A phenylalanine sat in the middle of the site, on a helical face of an archaeal ERCC4 domain-containing protein, with aliphatic side chains around it and charged ones at the rim. The starting binder was a 65-residue miniprotein that laid two helices against this surface. All the structures and effects on binding described here came from calculation, not from experiment.

The target sequence: MKIIDNKNINEVRKEIKKIKKENKEEKVMVRAQDEYFNRKILEMKDVDVLVSPEIHSRKDFLKQRDSGLNEYMCKLASKNNIIIGIDIERIKRMEKKEKAKIISKIKQNISLCKKTNTIMTFVSERKYFKQEIISFFIVLKGSTEQAKKAADSYFALNL

The starting binder: NDEDEDEAEYSRELRRIINRARRVAAREDDDDDDDDDDDDERLARLAASLLDVFETLWKRARRRQ

Computed backbone of the complex, before any changes:
């Protein structure tokens, strides 16, 4: 289970084909980049998870409302069965102020994905209990249904 | 025994944080939304505290082995 971290969309497509050739059942996770890239990933049928759209490499210090998703992108994700992944371990390592900023962006994305029935979940090498995943979403005003789907998707991805 | 005590402490702390977040959300519904950004910041800090609880209890469990 590998996260593709490549800014070149054509190289990402090649990596996906290689993964699926070796194992059709292997889950494909792609790390988010800029908005154009993320839209292209969300149109793909063979991607399972877009990871961390709320964490940008571009200059966002003036764009505090830019959570990395909008309603259109969430609808694309839902349509193509693409999960929005939260790189929880990276968030844990952030400085206190940056951590709060990123979690606020995740809260906005929780609200967007709630409207569009887009699944969000944790992406992590550490094991989490169902209650831990559910509590994170509930604290950020996610619905009970959304939180349960996040937990179910987490365990399905980490089999 | 130590494992049972740790699980009880973990569950209690997790429930306390969840209950606090629910109280913050309830106030948003009752009051006019004059401090929306402030409430979002409070919820983000509560979620960050939750992450610290996960890490602290996980480290404690590992050290006892």
């Amino acid at each position: 289970m590998k996260i593709i971290d490549n800014k070149n969309i054509n190289e990402v497509r090649k990596e996906i084909k290689k993964i699926k050739k070796e194992n059709k059942e292997e889950k494909v996770m792609v790390r988010a980049q800029d908005e154009y890239f993320n839209r292209k990933i969300l149109e793909m049928k063979d991607v399972d998870v877009l990871v961390s759209p709320e964490i940008h490499s571009r200059k966002d210090f003036l764009k505090q409302r830019d959570s990395g998703l909008n309603e259109y992108m969430c609808k694309l994700a839902s349509k193509n069965n693409i999960i929005i992944g939260i790189d929880i371990e990276r968030i844990k390592r952030m400085e206190k102020k940056e951590k709060a900023k990123i979690i606020s962006k995740i809260k906005q994305n929780i609200s967007l994905c709630k409207k569009t029935n887009t699944i969000m979940t944790f992406v992590s090498e550490r094991k989490y209990f169902k209650q831990e995943i559910i509590s994170f979403f509930i604290v950020l005003k996610g619905s009970t249904e959304q939180a349960k789907k996040a937990a179910d998707s987490y365990f399905a991805l980490n089999l | 025994n130590d494992e049972d005590e740790d699980e009880a402490e973990y569950s209690r702390e997790l429930r306390r944080i969840i209950n606090r977040a629910r109280r913050v959300a309830a106030r948003e519904d009752d009051d006019d939304d004059d401090d929306d950004d402030d409430d979002d910041e409070r919820l983000a800090r509560l979620a960050a505290s939750l992450l610290d609880v996960f890490e602290t209890l996980w480290k404690r469990a590992r050290r006892r082995q």

The first mutant changed the binder's alanine 47 to valine and phenylalanine 54 to asparagine. Ala47 had rested against the target's Ile103, Leu140 and that central phenylalanine, Phe136, while Phe54 lay on Tyr128 and Glu132. The predicted effect was negative, and the binder could not be placed with confidence. Valine may have crowded a tight spot, or asparagine may have given up useful nonpolar surface.

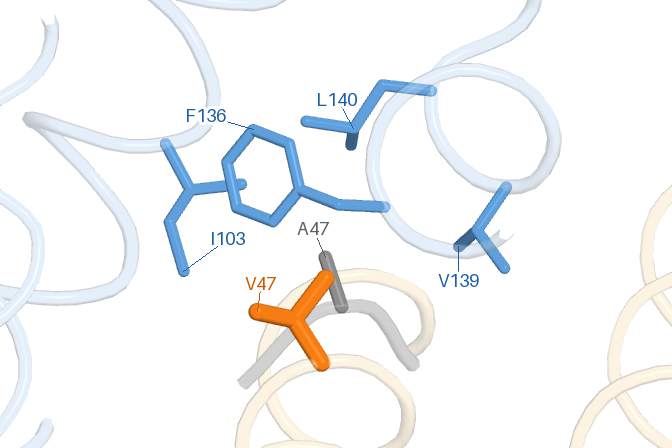
Alanine 47 to valine near the target's Ile103, Phe136 and Leu140, with the old side chain gray, the new one orange and target residues blue. The close-ups each come from a single predicted structure, whose polar contacts are dashed; the text follows the consensus of the predictions, so the two can differ.

Next, tyrosine 10 went to methionine and leucine 51 to arginine. Tyr10 had hydrogen-bonded to the target's Glu132, and Leu51 had nestled among Ile88, Lys92 and Phe136. The calculation disfavored the pair. No reliable pose emerged, but methionine could not have kept that hydrogen bond, and arginine would have brought charge into a greasy patch beside a lysine.

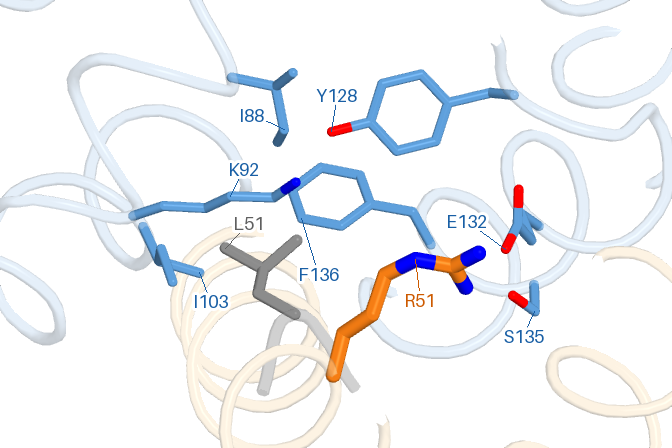
Leucine 51 to arginine, overlaid on the earlier pose near Ile88, Lys92 and Phe136.

Another mutant took leucine 50 to valine and leucine 51 to phenylalanine. Both leucines had touched the target's Phe136, with Leu50 also reaching Ser135. Here too the predicted effect was negative, and the docking was uncertain. Since both swaps stayed hydrophobic, shape probably mattered as well as greasiness.

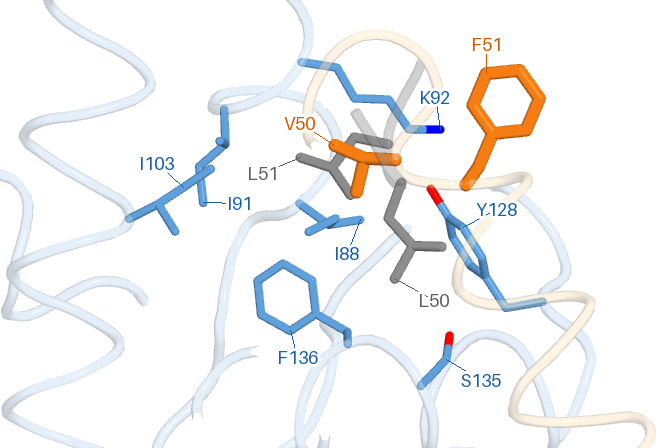
Leucine 51 to phenylalanine and leucine 50 to valine, superimposed on the earlier pose around Ile88, Ser135 and Phe136.

Isoleucine 18 to leucine, leucine 43 to alanine and alanine 47 to lysine came together. Ile18 had met the target's Ser135, Leu43 had lain along Lys107 and Lys141, and Ala47 had faced the hydrophobic center. This mutant was disfavored by the calculation and lacked a dependable pose. A long, charged lysine in alanine's place was the natural suspect, though trimming Leu43 could also have contributed.

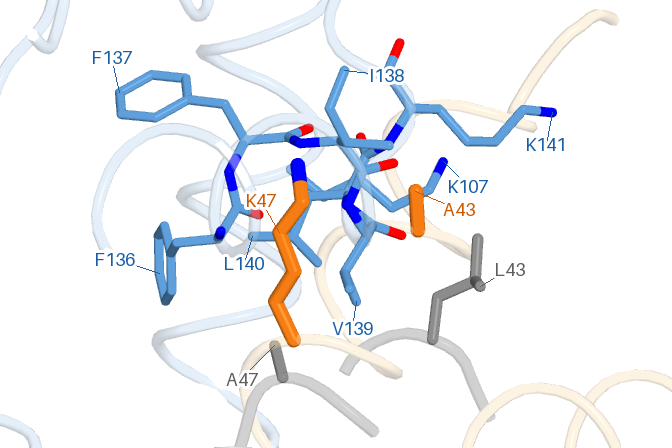
Alanine 47 to lysine and leucine 43 to alanine, laid onto the earlier pose beside Lys107, Phe136, Leu140 and Lys141.

Then came aspartate 40 to histidine, leucine 46 to histidine and leucine 50 to isoleucine. Asp40 had formed a salt bridge with the target's Lys107, Leu46 had grazed Val139, and Leu50 had covered Ser135 and Phe136. The predicted effect was negative. Without a trustworthy complex, the lost charge, the added polarity and the altered branching could not be told apart.

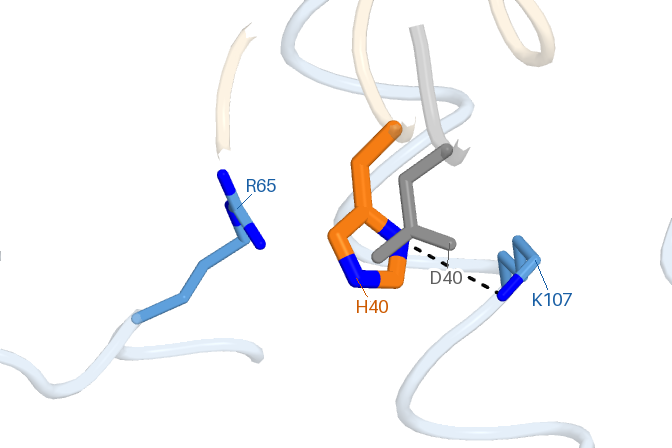
Aspartate 40 to histidine, with the target's Arg65 and Lys107.

Near the binder's C-terminus, tryptophan 58 became tyrosine and alanine 61 became arginine. Trp58 had leaned on the target's Arg126, whereas Ala61 had no lasting contact. The calculation favored this mutant, which became the running best. Tyr58 kept an aromatic ring against Arg126, and Arg61 reached Phe129. That added packing may have outweighed the like charges of Arg61 and Arg126 coming close, although neither swap was tested alone.

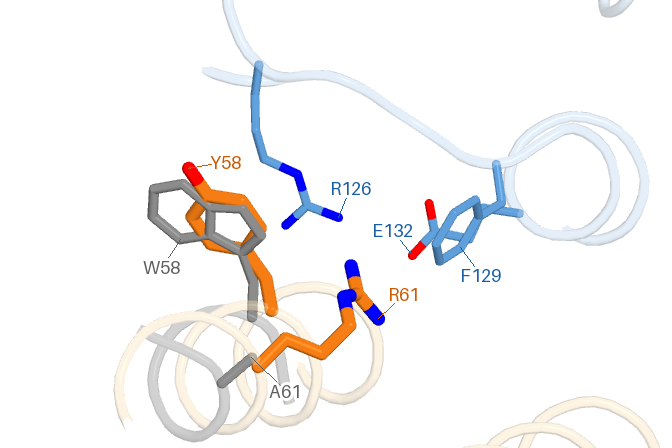
Alanine 61 to arginine and tryptophan 58 to tyrosine, beside Arg126, Phe129 and Glu132.

On that background, isoleucine 17 went to tryptophan and leucine 51 to lysine. Ile17 had only brushed the target's Val139, while Leu51 had occupied the patch by Ile88 and Phe136. The predicted effect was strongly negative, leaving no credible pose. Burying a charge at 51 was a plausible cause, perhaps compounded by the bulk of tryptophan.

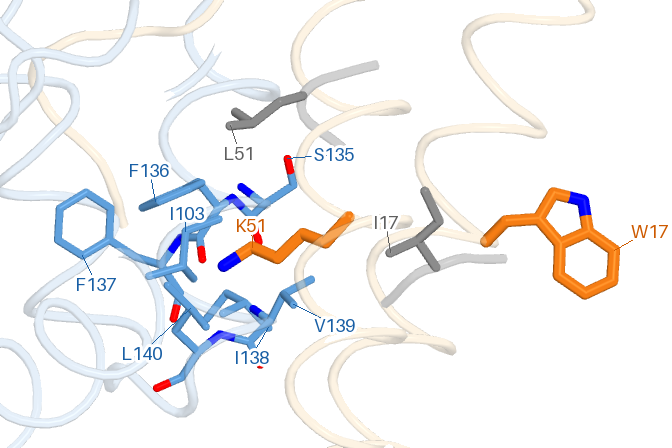
Leucine 51 to lysine and isoleucine 17 to tryptophan, overlaid on the earlier pose near Ile103, Phe136 and Val139.

The same positions were revisited with isoleucine 17 to leucine and leucine 51 to valine, alongside glutamate 28 to glutamine. Glu28, in the binder's loop, had paired with the target's Lys141. The calculation disfavored the combination. Val51 still touched Ile88, Lys92 and Phe136, but Leu17 and Gln28 made no sustained contact. The lost salt bridge or a looser fit from the shorter valine could have explained the decline.

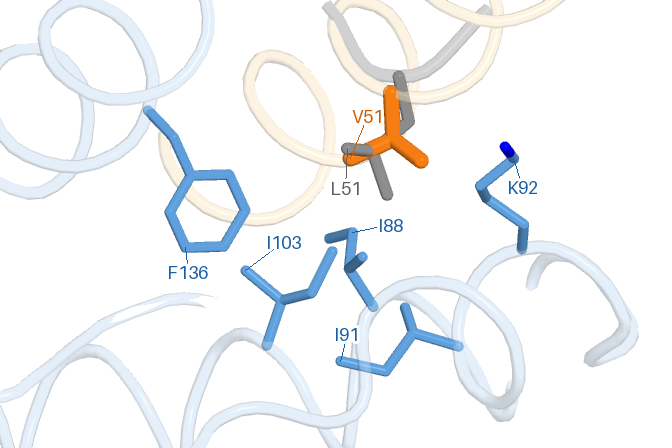
Leucine 51 to valine among Ile88, Ile91, Lys92, Ile103 and Phe136.

The next mutant combined leucine 14 to phenylalanine, aspartate 40 to leucine and leucine 50 to phenylalanine. The old residues had contacted the target's Gln131, Lys107, and Ser135 and Phe136, respectively. It was heavily disfavored by the calculation, and its placement was unresolved. The aromatic rings may have been too large for the space, and leucine offered Lys107 no polar partner.

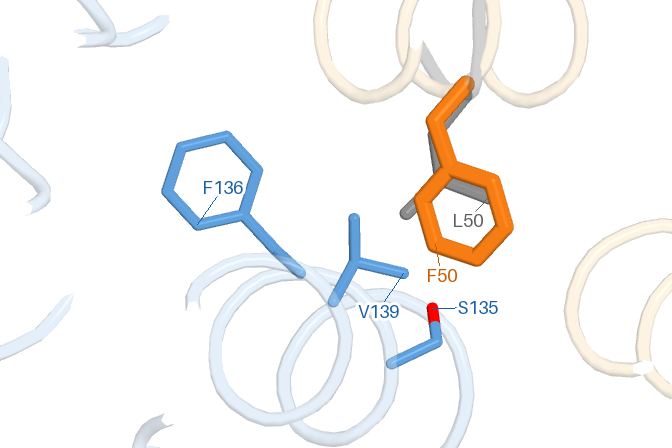
Leucine 50 to phenylalanine, with Ser135, Phe136 and Val139.

Alanine 44 to valine was paired with phenylalanine 54 to lysine. Ala44 had sat against the target's Ala100 and Ile103; in the running best, Phe54 packed against Phe122, Tyr128 and Glu132, with a backbone hydrogen bond to Arg126. The predicted effect was about neutral, so neither swap was kept. Val44 extended to Ser104, while Lys54 merely skimmed Lys127 and Glu132, and the salt bridge from the binder's Glu55 to Lys92 disappeared. A gain at 44 may have offset a loss at 54.

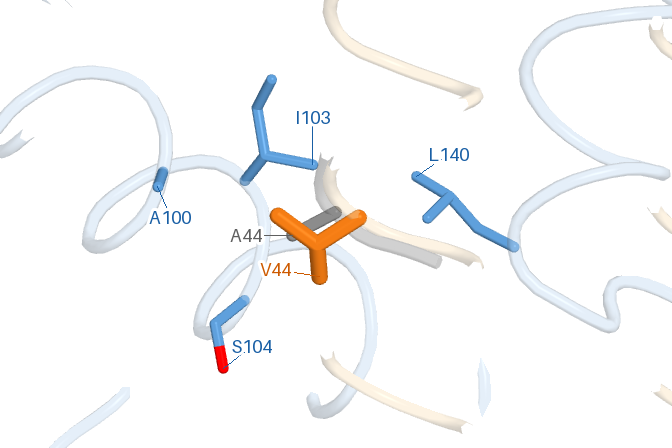
Alanine 44 to valine, facing Ala100, Ile103, Ser104 and Leu140.

Alanine 44 to isoleucine followed, with lysine 59 to glutamine, at a position that had no steady contact with the target. The predicted effect was positive, and this became the running best. Ile44 covered the target's Ala100, Ile103 and Ser104, while Gln59 just brushed Arg126. The binder lost some packing nearby, on Lys107 and Ile103. The larger side chain at 44 probably filled spare room, though removing a positive charge near Arg126 may also have helped.

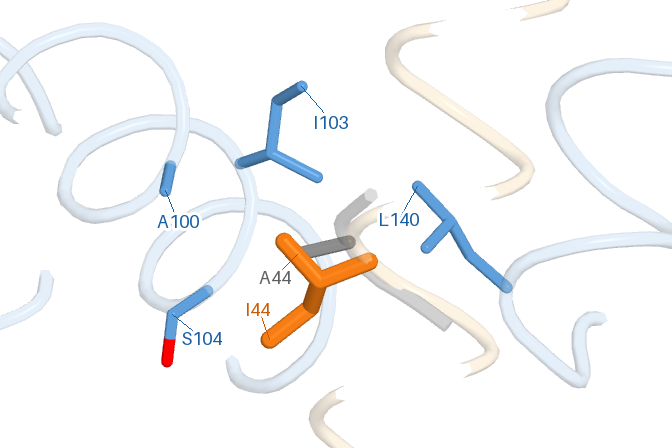
Alanine 44 to isoleucine against Ala100, Ile103, Ser104 and Leu140.

The following swaps were leucine 14 to isoleucine, arginine 15 to aspartate and phenylalanine 54 to leucine. Leu14 had touched the target's Gln131 and Glu132, Arg15 had no regular partner, and Phe54 had met Phe122, Tyr128 and Glu132. The calculation favored the set, and it was carried forward. Leu54 retained Tyr128 and Glu132, Ile14 made only light contact, and Asp15 made no steady one. Elsewhere, the binder's Tyr10 stopped packing on Glu132, Arg61 formed a salt bridge with that glutamate, and Ala47 regained Ile103. The benefit may have come from this resettling of the helices.

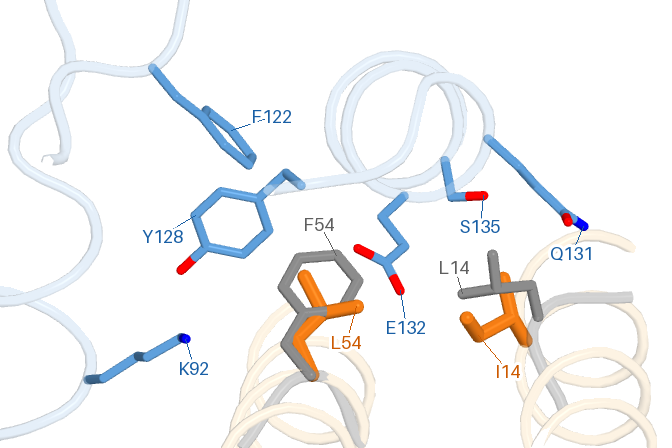
Phenylalanine 54 to leucine and leucine 14 to isoleucine, near Phe122, Tyr128, Gln131 and Glu132.

Leucine 43 to methionine, isoleucine 44 to valine and alanine 47 to lysine were then tried together. The old side chains had spanned the target's Lys107, Lys141, Ala100, Ile103, Ser104 and Leu140. The predicted effect was sharply negative, with no convincing complex. Valine had been tolerated at 44 before, so suspicion fell again on the lysine, aimed at Ile103 and Leu140.

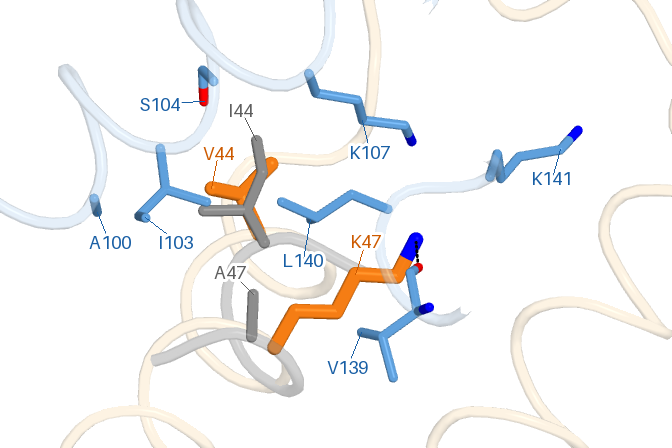
Alanine 47 to lysine and isoleucine 44 to valine, with Ala100, Ile103, Ser104 and Leu140.

Another mutant brought aspartate 4 to glutamate, isoleucine 18 to valine and glutamate 41 to arginine. Of these, only Ile18 had consistently touched the target, at Ser135. Favored by the calculation, it took over as the running best. Val18 stayed on Ser135, Ile14 now packed against Gln131, and Glu4 and Arg41 remained out of steady contact. A smaller residue at 18 may have let the first helix settle closer, but the contacts offered little explanation.

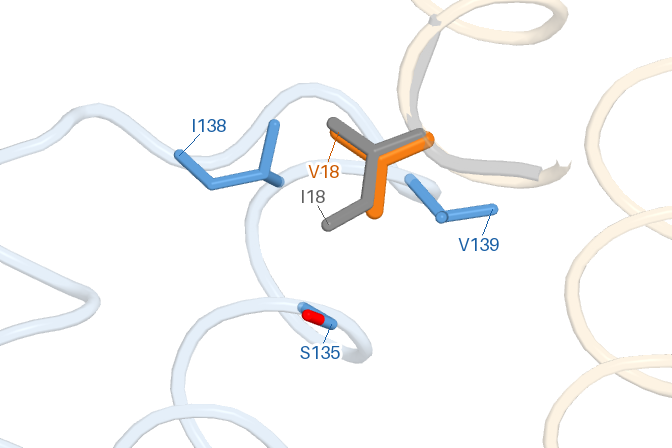
Isoleucine 18 to valine, beside Ser135, Ile138 and Val139.

Leucine 43 then became phenylalanine, and leucine 46 became valine. Leu43 had lain on the target's Lys107 and Lys141, and Leu46 had scarcely reached Val139. The calculation strongly disfavored this mutant. Phe43 kept both lysines and Val46 packed against Val139, but the first helix changed partners. It gained packing on Gln131 and Ile134, yet lost the hydrogen bonds that Ser11 and Asp15 had by then formed with Gln131, along with Ala21's contact with Val139. Reshaping the second helix's side chains had apparently displaced its neighbor.

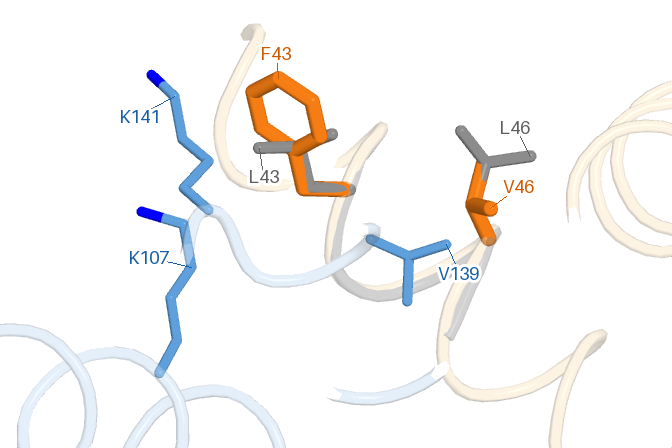
Leucine 43 to phenylalanine and leucine 46 to valine, with Lys107, Val139 and Lys141.

Aspartate 37 to glutamate came with glutamate 55 to aspartate. Asp37 had no stable contact, whereas Glu55 had bridged the target's Lys92 and Arg126 despite lying near Glu89. The predicted effect was negative. Asp55 moved clear of Glu89 and kept the salt bridge to Arg126, but lost the one to Lys92 while still touching it. Aspartate was probably too short to serve both positive charges.

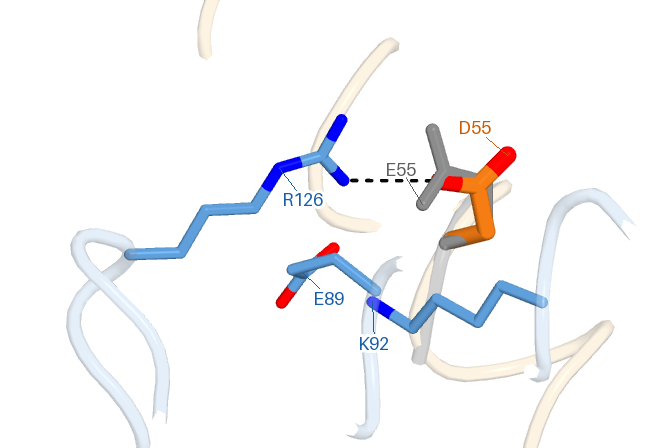
Glutamate 55 to aspartate among Glu89, Lys92 and Arg126.

Aspartate 40 to histidine returned, this time with arginine 45 to serine. Asp40 had paired with the target's Lys107, and Arg45 had no persistent contact. The calculation showed no clear preference, and the running best stood. His40 packed against and hydrogen-bonded to Ser104 and Lys107, while the binder's Glu28 and Asp29 formed salt bridges with Lys107 and Lys141, respectively. These probably compensated for the lost aspartate, which suggested that the earlier histidine 40 mutant had suffered from its swaps at 46 or 50.

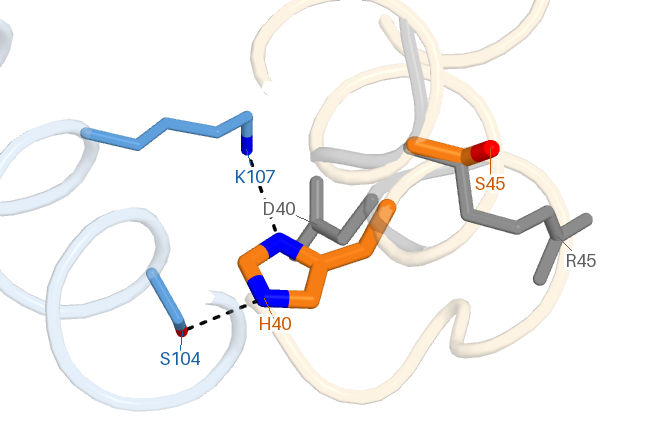
Aspartate 40 to histidine and arginine 45 to serine, with Ser104 and Lys107.

The best design overall was therefore the mutant that introduced Glu4, Val18 and Arg41, while retaining Ile14, Asp15, Ile44, Leu54, Tyr58, Gln59 and Arg61. The calculation favored it far above the start and modelled its interface with confidence.

Its sequence: NDEEEDEAEYSREIDRIVNRARRVAAREDDDDDDDDDDDDRRLIRLAASLLDVLETLYQRRRRRQ

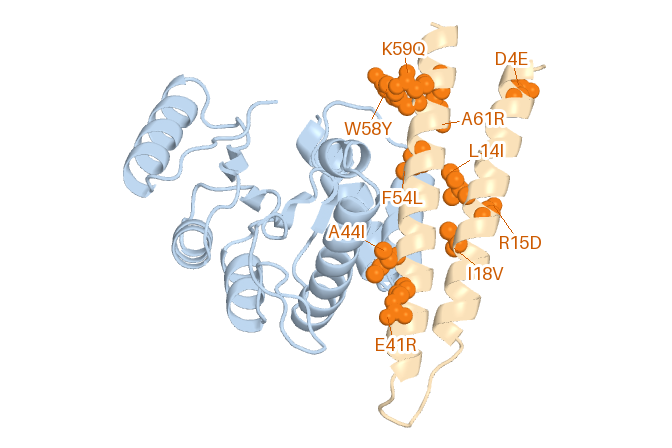
The final complex, with the target pale blue, the binder pale orange and side chains that differ from the start as orange spheres.

The predictions favored a closely fitted hydrophobic core on the binder's second helix: leucines at 50 and 51 over the target's Phe136, a small alanine at 47 against Ile103 and Leu140, and a larger isoleucine at 44 over Ala100 and Ser104. Leu43 lay along the target's lysines, and position 54 did not need an aromatic ring. On the first helix, they favored compact nonpolar residues at 14, 18 and 21, with Ser11 and Asp15 hydrogen-bonding to Gln131.

At the rim, the preferred design answered the target's charges with Glu55 for Lys92 and Arg126, Asp52 for Lys99, Asp40 for Lys107 and Arg61 for Glu132, while Tyr58 rested on Arg126. Histidine was also tolerated at 40. The predictions argued against positive charge at 47 or 51, aromatic bulk at 43, 50 or 51, and a shorter acid at 55, though each of these lessons came from mutants carrying more than one swap.